The target is a bacterial DUF2023 domain-containing protein, or possibly one domain of it: MRQSANIFNCNDFQSADMQVLKHHVYEYKKGIRNMVLHTMNSSEKEKAVFFLKKREVVFWISDVSETKINVFFGNQECVEIVKSFHLKSLNELTPEQDFILGIMLGYSREQQYSRYLKKYKNFEKCKNEILSAC

The starting design is a minibinder of 74 residues: MTKEEKVEELREMARKMFDSGEDDYEELYKYAKKYGFDGPQAFFIAADAFVDGSNKGLIPLLKFLQFIEKEEEQ

The site is mostly helical. Binder helix 3 lays F43, F44 and A47 against a largely nonpolar target surface that includes F99, I100, Y113, Y116, L117 and I130. The following binder loop runs past target R109, helix 4 rests on target I81, I100, I103 and M104, and helix 1 reaches target I130. Mutations are always in the binder, and residues numbered above 74 always belong to the target.

All structures and outcomes here are computed, and none is measured. Each variant is made from, and compared with, the best design so far, called the reference.

## Variant 1: helices 3 and 4

What does D48->Q/L58->I/P60->F do to the starting design?

Prediction: The variant ranks better and becomes the reference. Binder D48 packs and hydrogen-bonds with target Y113, whereas Q48 only grazes Y113, L131 and S132. I58 keeps the leucine's contacts with I103 and M104, and neither residue at 60 holds a steady target contact.

The pose also shifts. The backbones of binder P40 and V51 gain hydrogen bonds to Y116 and R109 respectively, while F50 loses its hold on F99 and R109. Removing a proline may steady helix 4, but no single mutation can take the credit.

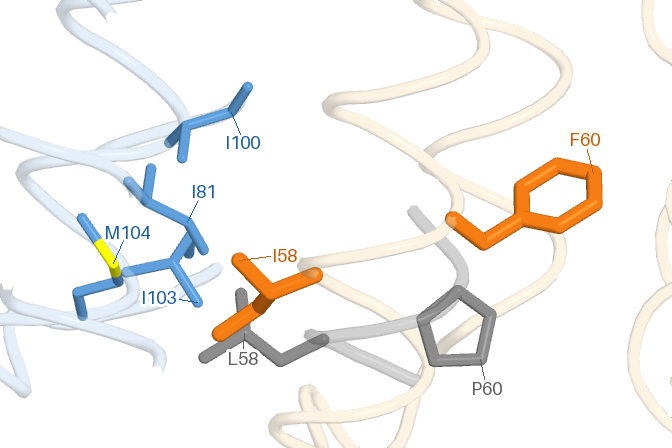
L58->I and P60->F near I81, I100, I103 and M104, with old side chains gray, new ones orange and target residues blue. Each close-up shows one of several predicted models, with close polar atoms joined by dashes; some don't hold up in repeat predictions, and the text doesn't count them.

## Variant 2: histidine in helix 1

Binder V7 packs on target I130. How does V7->H fare?

Prediction: It scores about level with the reference, which stays. The more polar histidine makes no steady target contact, so the valine's packing seems to contribute little in this design.

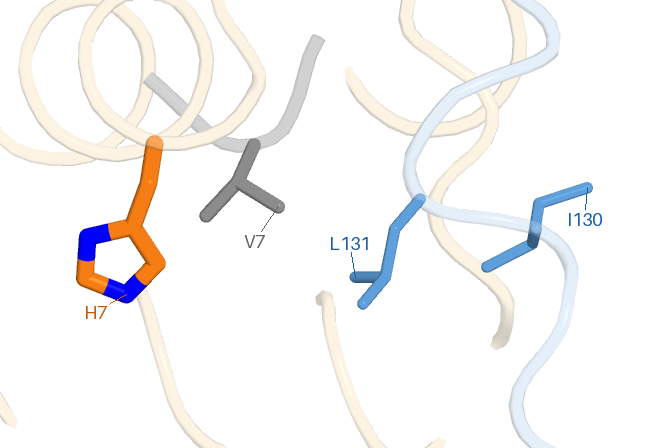
V7->H beside target I130 and L131.

## Variant 3: amide to acid

Q48->E keeps the side chain's shape and adds a negative charge. Does that matter?

Prediction: Computed binding goes down. Q48 lightly touches target Y113, L131 and S132, but with glutamate the model finds no reliable placement for the binder. An acid may be costly beside these uncharged residues, although the starting design accommodates the shorter aspartate, so charge is unlikely to be the whole story.

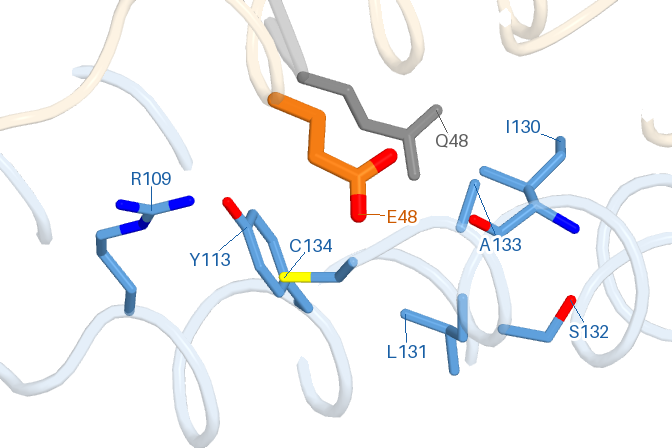
Q48->E with target residues including Y113, I130, L131 and S132.

## Variant 4: a ring at position 40

What happens in helix 3 with P40->Y?

Prediction: The variant is far less likely to bind, by the model. Binder P40 packs on target Y120 and hydrogen-bonds through its backbone to Y116. With tyrosine, the arrangement of the complex becomes uncertain. The compact, rigid proline may set up a local fit that tyrosine cannot reproduce.

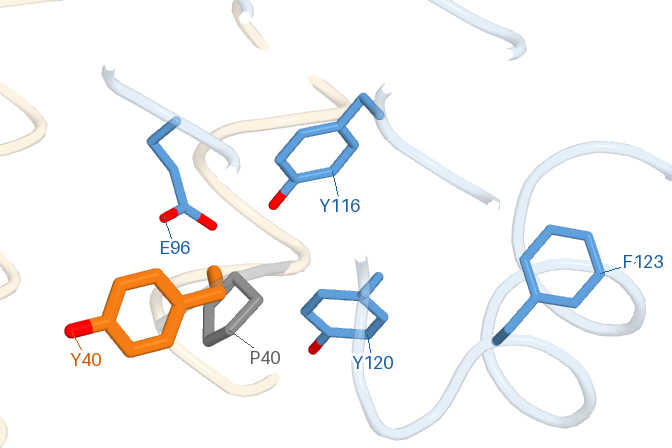
P40->Y near target E96, Y116, Y120 and F123.

## Variant 5: methionine in helix 1

Does a longer nonpolar side chain, V7->M, change the picture?

Prediction: The ranking hardly moves, and the reference is unchanged. Like histidine, methionine gives up the valine's packing on target I130 and finds no lasting replacement. Position 7 appears tolerant.

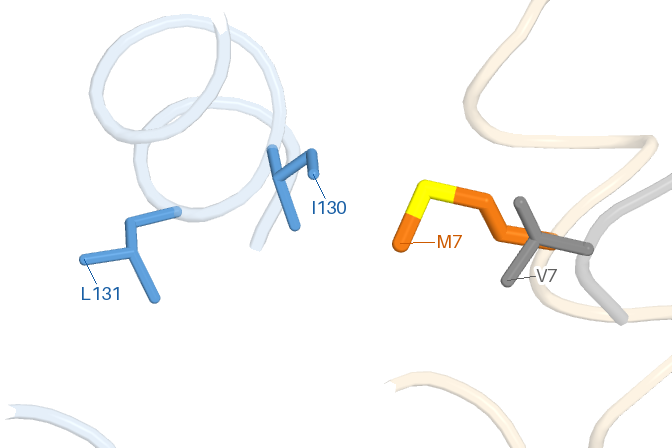
V7->M beside target I130 and L131.

## Variant 6: helices 1 and 3

How does the model judge E4->P/Q41->Y/F43->I?

Prediction: It scores far below the reference, and no dependable pose emerges. In the reference, binder E4 has no steady contact, Q41 packs on target F123, and F43 spans E96, F99, I100 and Y116. Isoleucine may be too short to replace that ring, but proline could also disturb helix 1 and tyrosine could crowd F123. Their effects cannot be separated.

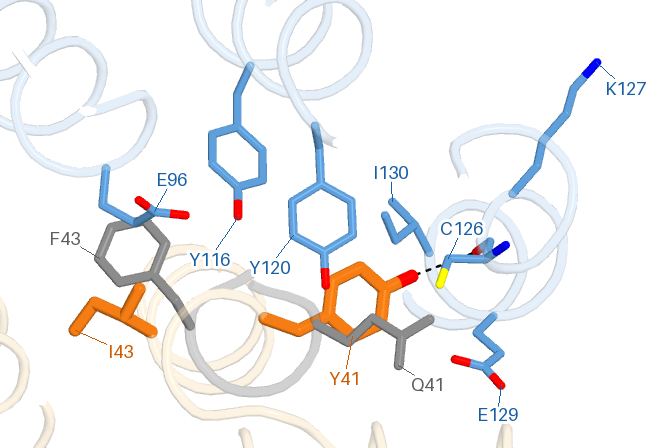
F43->I and Q41->Y with target residues including E96, Y116, Y120 and I130.

## Variant 7: leucine in the loop

What follows from trading an aromatic side chain for an aliphatic one in F50->L?

Prediction: Computed binding goes up, and L50 is carried into the new reference. Binder F50 only brushes target R109, and L50 has no steady contact at all. Its neighbor V51, however, now packs on R109. The benefit may be indirect, with a smaller side chain letting the loop settle against the target.

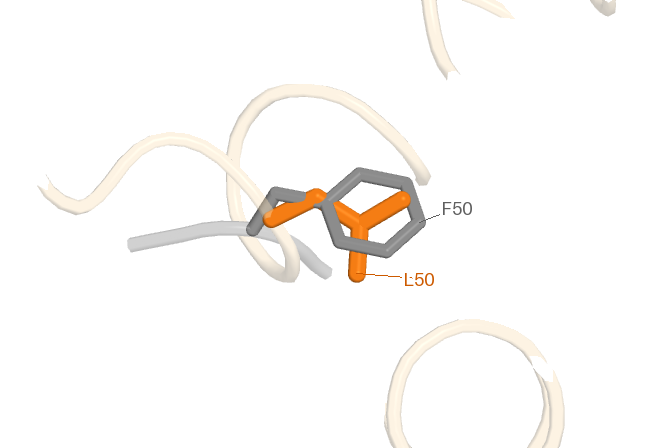
F50->L, with no target residue close enough to be drawn.

## Variant 8: redistributing size and charge

Where does E4->R/A47->Y/Q48->G rank?

Prediction: It ranks far worse, and the model cannot place the binder with confidence. In the reference, binder E4 skims target S132 and A133, A47 packs on F99, and Q48 now rests on Y113 and C134. Tyrosine may overfill the alanine's space, while glycine removes a side chain and tends to loosen a helix. The arginine's share is unknown.

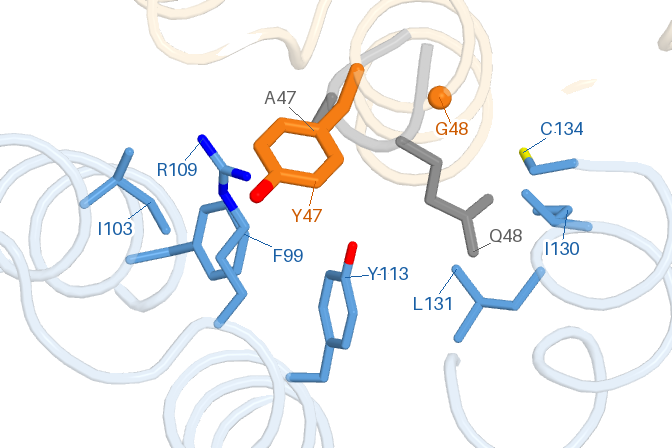
A47->Y and Q48->G with target residues including F99, Y113 and C134.

## Variant 9: threonine at position 40

Threonine is close to proline in size. What does P40->T do?

Prediction: Computed binding falls steeply. The proline's packing on target Y120 and backbone hydrogen bond to Y116 give way to an unresolved pose. Since a small replacement fares as poorly as a large one, bulk alone is an unlikely explanation. Proline's constraint on the backbone would account for both results.

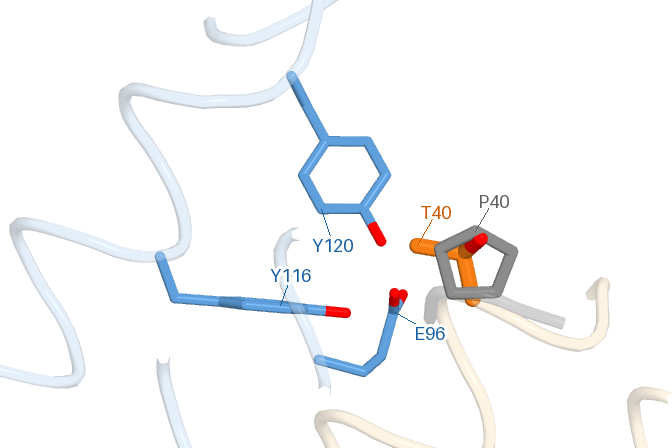
P40->T near target E96, Y116 and Y120.

## Variant 10: an amide in helix 4

What is the effect of I58->Q?

Prediction: By the model, this variant is less likely to bind. Q58 still packs on target I103 and M104, but it offers a polar amide to nonpolar partners, probably a poorer match than isoleucine or the original leucine. The binder loop changes too: L50 gains a backbone hydrogen bond to R109, while V51 leaves F99 and I103.

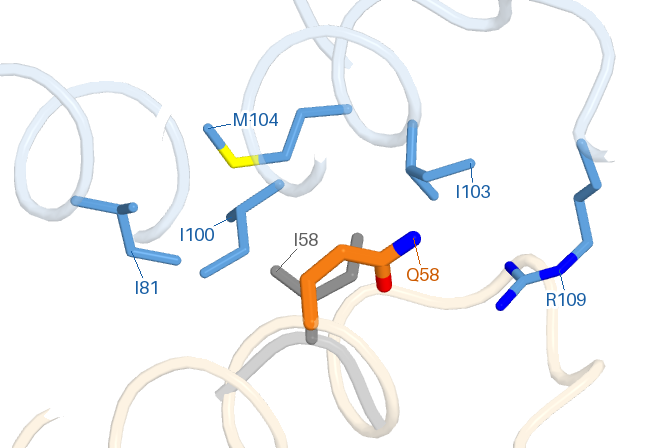
I58->Q near target I81, I100, I103 and M104.

## Variant 11: reversing a charge

How does the design respond to E4->K in helix 1?

Prediction: The variant scores above the reference and replaces it. Binder E4 grazes target S132 and A133, and K4 just as lightly touches E129 and S132. Elsewhere, binder V7 gains packing on I130, E8 packs on A133, and D38 hydrogen-bonds to N122. Lysine may suit the neighborhood of acidic E129 and help seat the helix, though no salt bridge appears.

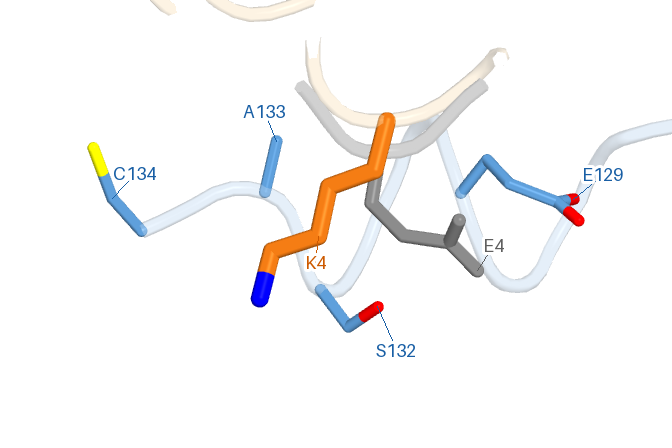
E4->K beside target E129, S132, A133 and C134.

## Variant 12: two helices and the loop

What comes of R11->K/Q41->E/V51->G?

Prediction: It ranks far below the reference. Binder R11 packs on target A133 and hydrogen-bonds to the backbone of I130 and A133. Lysine keeps the charge but none of these contacts, perhaps because it lacks arginine's broad hydrogen-bonding head.

E41 loses the glutamine's packing on F123 and I130. G51 retains the backbone hydrogen bond to R109 but gives up the valine's packing on F99, I103 and R109. The contacts just gained by binder V7, E8 and D38 also vanish, so the loss has several possible sources.

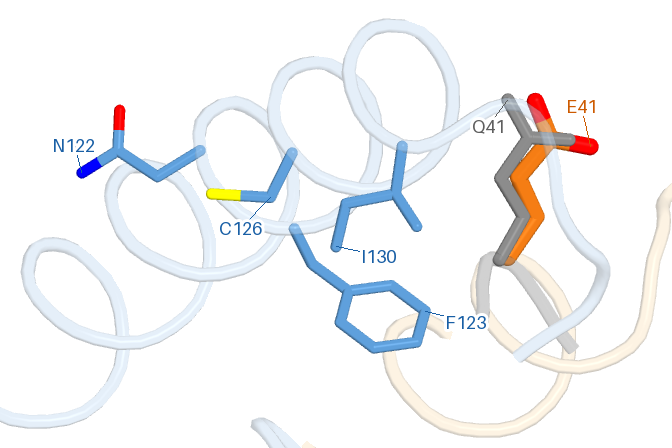
Q41->E near target N122, F123, C126 and I130.

## Variant 13: adding a side chain

Binder G57, in helix 4, has no steady target contact. What does G57->M bring?

Prediction: The variant is much less likely to bind, according to the model. M57 barely reaches target I103, and binder V51 loses its packing on that residue. These small contact changes do not explain so large a drop. Glycine may leave room, or allow a backbone shape, that the binder needs here.

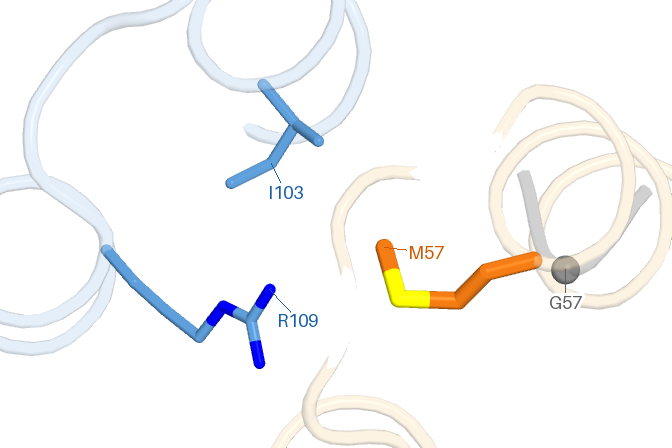
G57->M near target I103 and R109.

## Variant 14: helix 3 through helix 4

How does Q48->M/V51->G/Q66->K compare with the reference?

Prediction: Computed binding goes sharply down. Binder Q48 by now packs on target Y113 and hydrogen-bonds to the backbone of I130. Methionine packs on both but cannot donate that bond. G51 again keeps its backbone bond to R109 without the valine's packing, and K66 grazes S84 where Q66 has no steady contact.

Binder K3, R11 and D38 also lose contacts with E129, A133 and N122 respectively. V51->G is shared with variant 12, which makes it a suspect, though it is never tested alone.

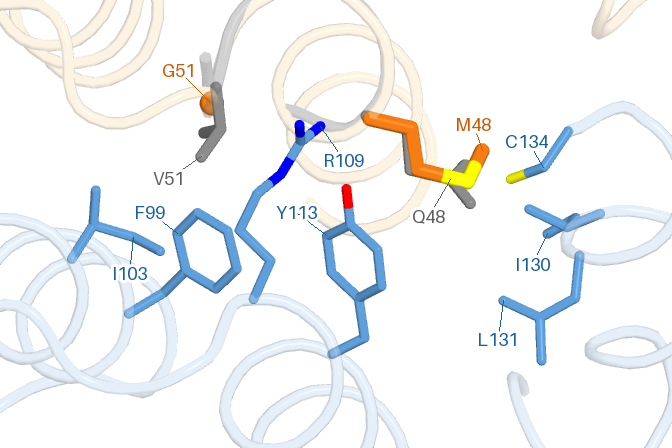
Q48->M and V51->G with target residues including F99, I103, R109, Y113 and I130.

## Variant 15: exchanging polar and nonpolar

What does the model make of K3->I/Q41->V/A47->S?

Prediction: The variant ranks worse. Binder I3 keeps the lysine's packing on target E129 and adds C126. The shorter V41 retains F123 but loses I130, and S47 stays on F99. The lost reach at 41, or a hydroxyl against a nonpolar ring, could outweigh the added contact, but neither is isolated.

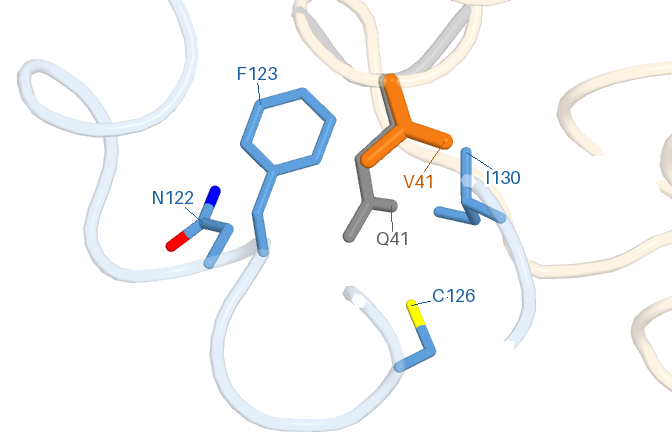
Q41->V near target N122, F123, C126 and I130.

## Variant 16: helices 1 and 4

What is the outcome of K4->A/L62->M/L65->P?

Prediction: It scores well below the reference, a large drop. Binder A4 still grazes target E129 but no longer S132. M62 adds F85 to the leucine's partners, I81 and I100, while P65 loses the leucine's packing on E96. Binder I58 gains I100, and V7 and E8 leave A133. Proline inside helix 4 is a plausible cause, since it interrupts helical hydrogen bonding, but the other mutations may contribute.

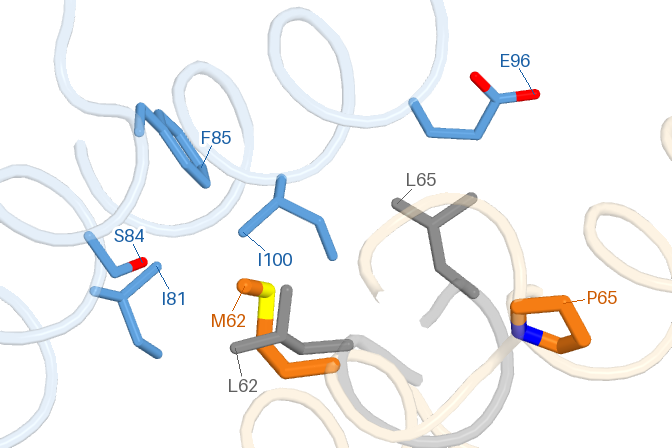
L62->M and L65->P near target I81, S84, F85, E96 and I100.

## Variant 17: two glutamines and a glutamate

Where does R11->Q/I45->Q/D52->E leave the design?

Prediction: It ranks far worse, with no trustworthy placement on the target. In the reference, binder I45 and D52 only brush target I130 and R109 respectively, whereas R11 hydrogen-bonds to the backbone of I130 and A133. Losing arginine is a reasonable guess at the cause, although I45->Q could also weaken the binder's own packing.

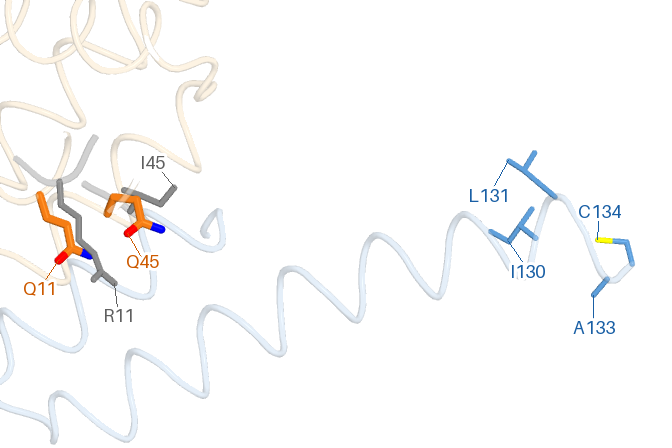
R11->Q and I45->Q near target I130, L131, A133 and C134.

## Variant 18: positions 3, 55 and 62

What happens with K3->E/N55->M/L62->A?

Prediction: The variant is more likely to bind, by the model, and becomes the reference. Binder N55 only skims target N75, E77 and C78, whereas M55 packs on C78, a suitable partner for a nonpolar side chain. A62 keeps I81 and gives up I100. E3 packs on E129 as lysine does, despite the like charges.

Elsewhere in the binder, A47 gains a backbone hydrogen bond to Y113, and L50 gains one to R109 along with packing on F99. D38 leaves N122, and V51 leaves F99 and I103. The gain may reflect this resettling and belongs to the mutations as a set.

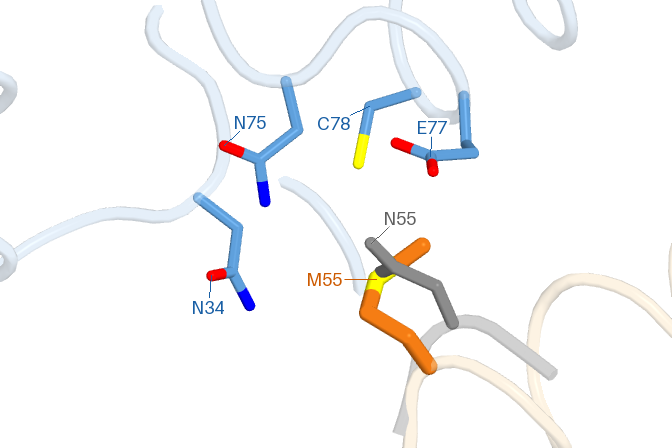
N55->M near target N34, N75, E77 and C78.

## The resulting design

Variant 18 is the best overall. It carries K3->E/E4->K/D48->Q/F50->L/N55->M/L58->I/P60->F/L62->A and ranks far better than the start, with a confidently predicted interface.

Its sequence is: MTEKEKVEELREMARKMFDSGEDDYEELYKYAKKYGFDGPQAFFIAAQALVDGSMKGIIFLAKFLQFIEKEEEQ

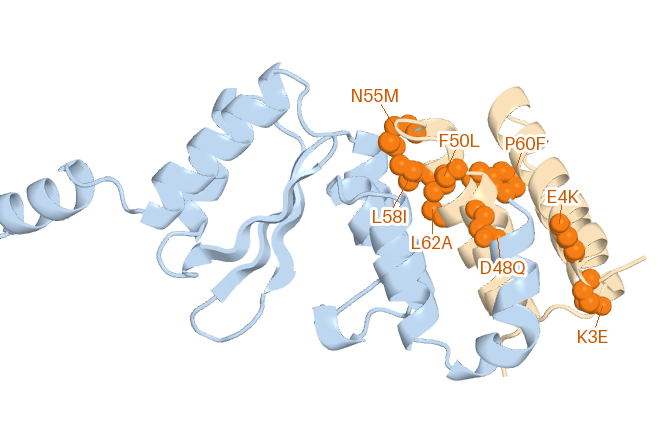
The whole final complex, with the target pale blue, the binder pale orange and side chains that differ from the start as orange spheres.

## What does this target want from a binder?

The predictions favor a nonpolar center on binder helix 3. F43 covers target E96, F99, I100 and Y116, while F44, never mutated, reaches Y113, Y116, L117, F123, I130 and L131. Small A47 fits against F99. Single mutations support proline at 40, by Y116 and Y120, and glutamine over glutamate at 48, where it bonds to the backbone of I130.

Along binder helix 4, the model prefers glycine to methionine at 57 and a nonpolar side chain at 58, facing target I103 and M104. The final design also sets M55 on C78, I59 on E77, A62 on I81 and L65 on E96, Q97 and I100, with Q66 hydrogen-bonding to S84. In the binder loop, leucine is favored over phenylalanine at 50, and D52 ends up in a salt bridge with R109. On helix 1, lysine is favored over glutamate at 4, R11 bonds to the backbone of I130 and A133, and position 7 appears forgiving.

The clearest things to avoid, by these predictions, are replacing P40, adding bulk at 57, and putting a polar amide at 58 or glutamate at 48. Replacing binder R11 or F43, enlarging A47, putting glycine at 51 and inserting proline into helix 1 or at 65 also accompany large computed losses, though only in combination with other mutations.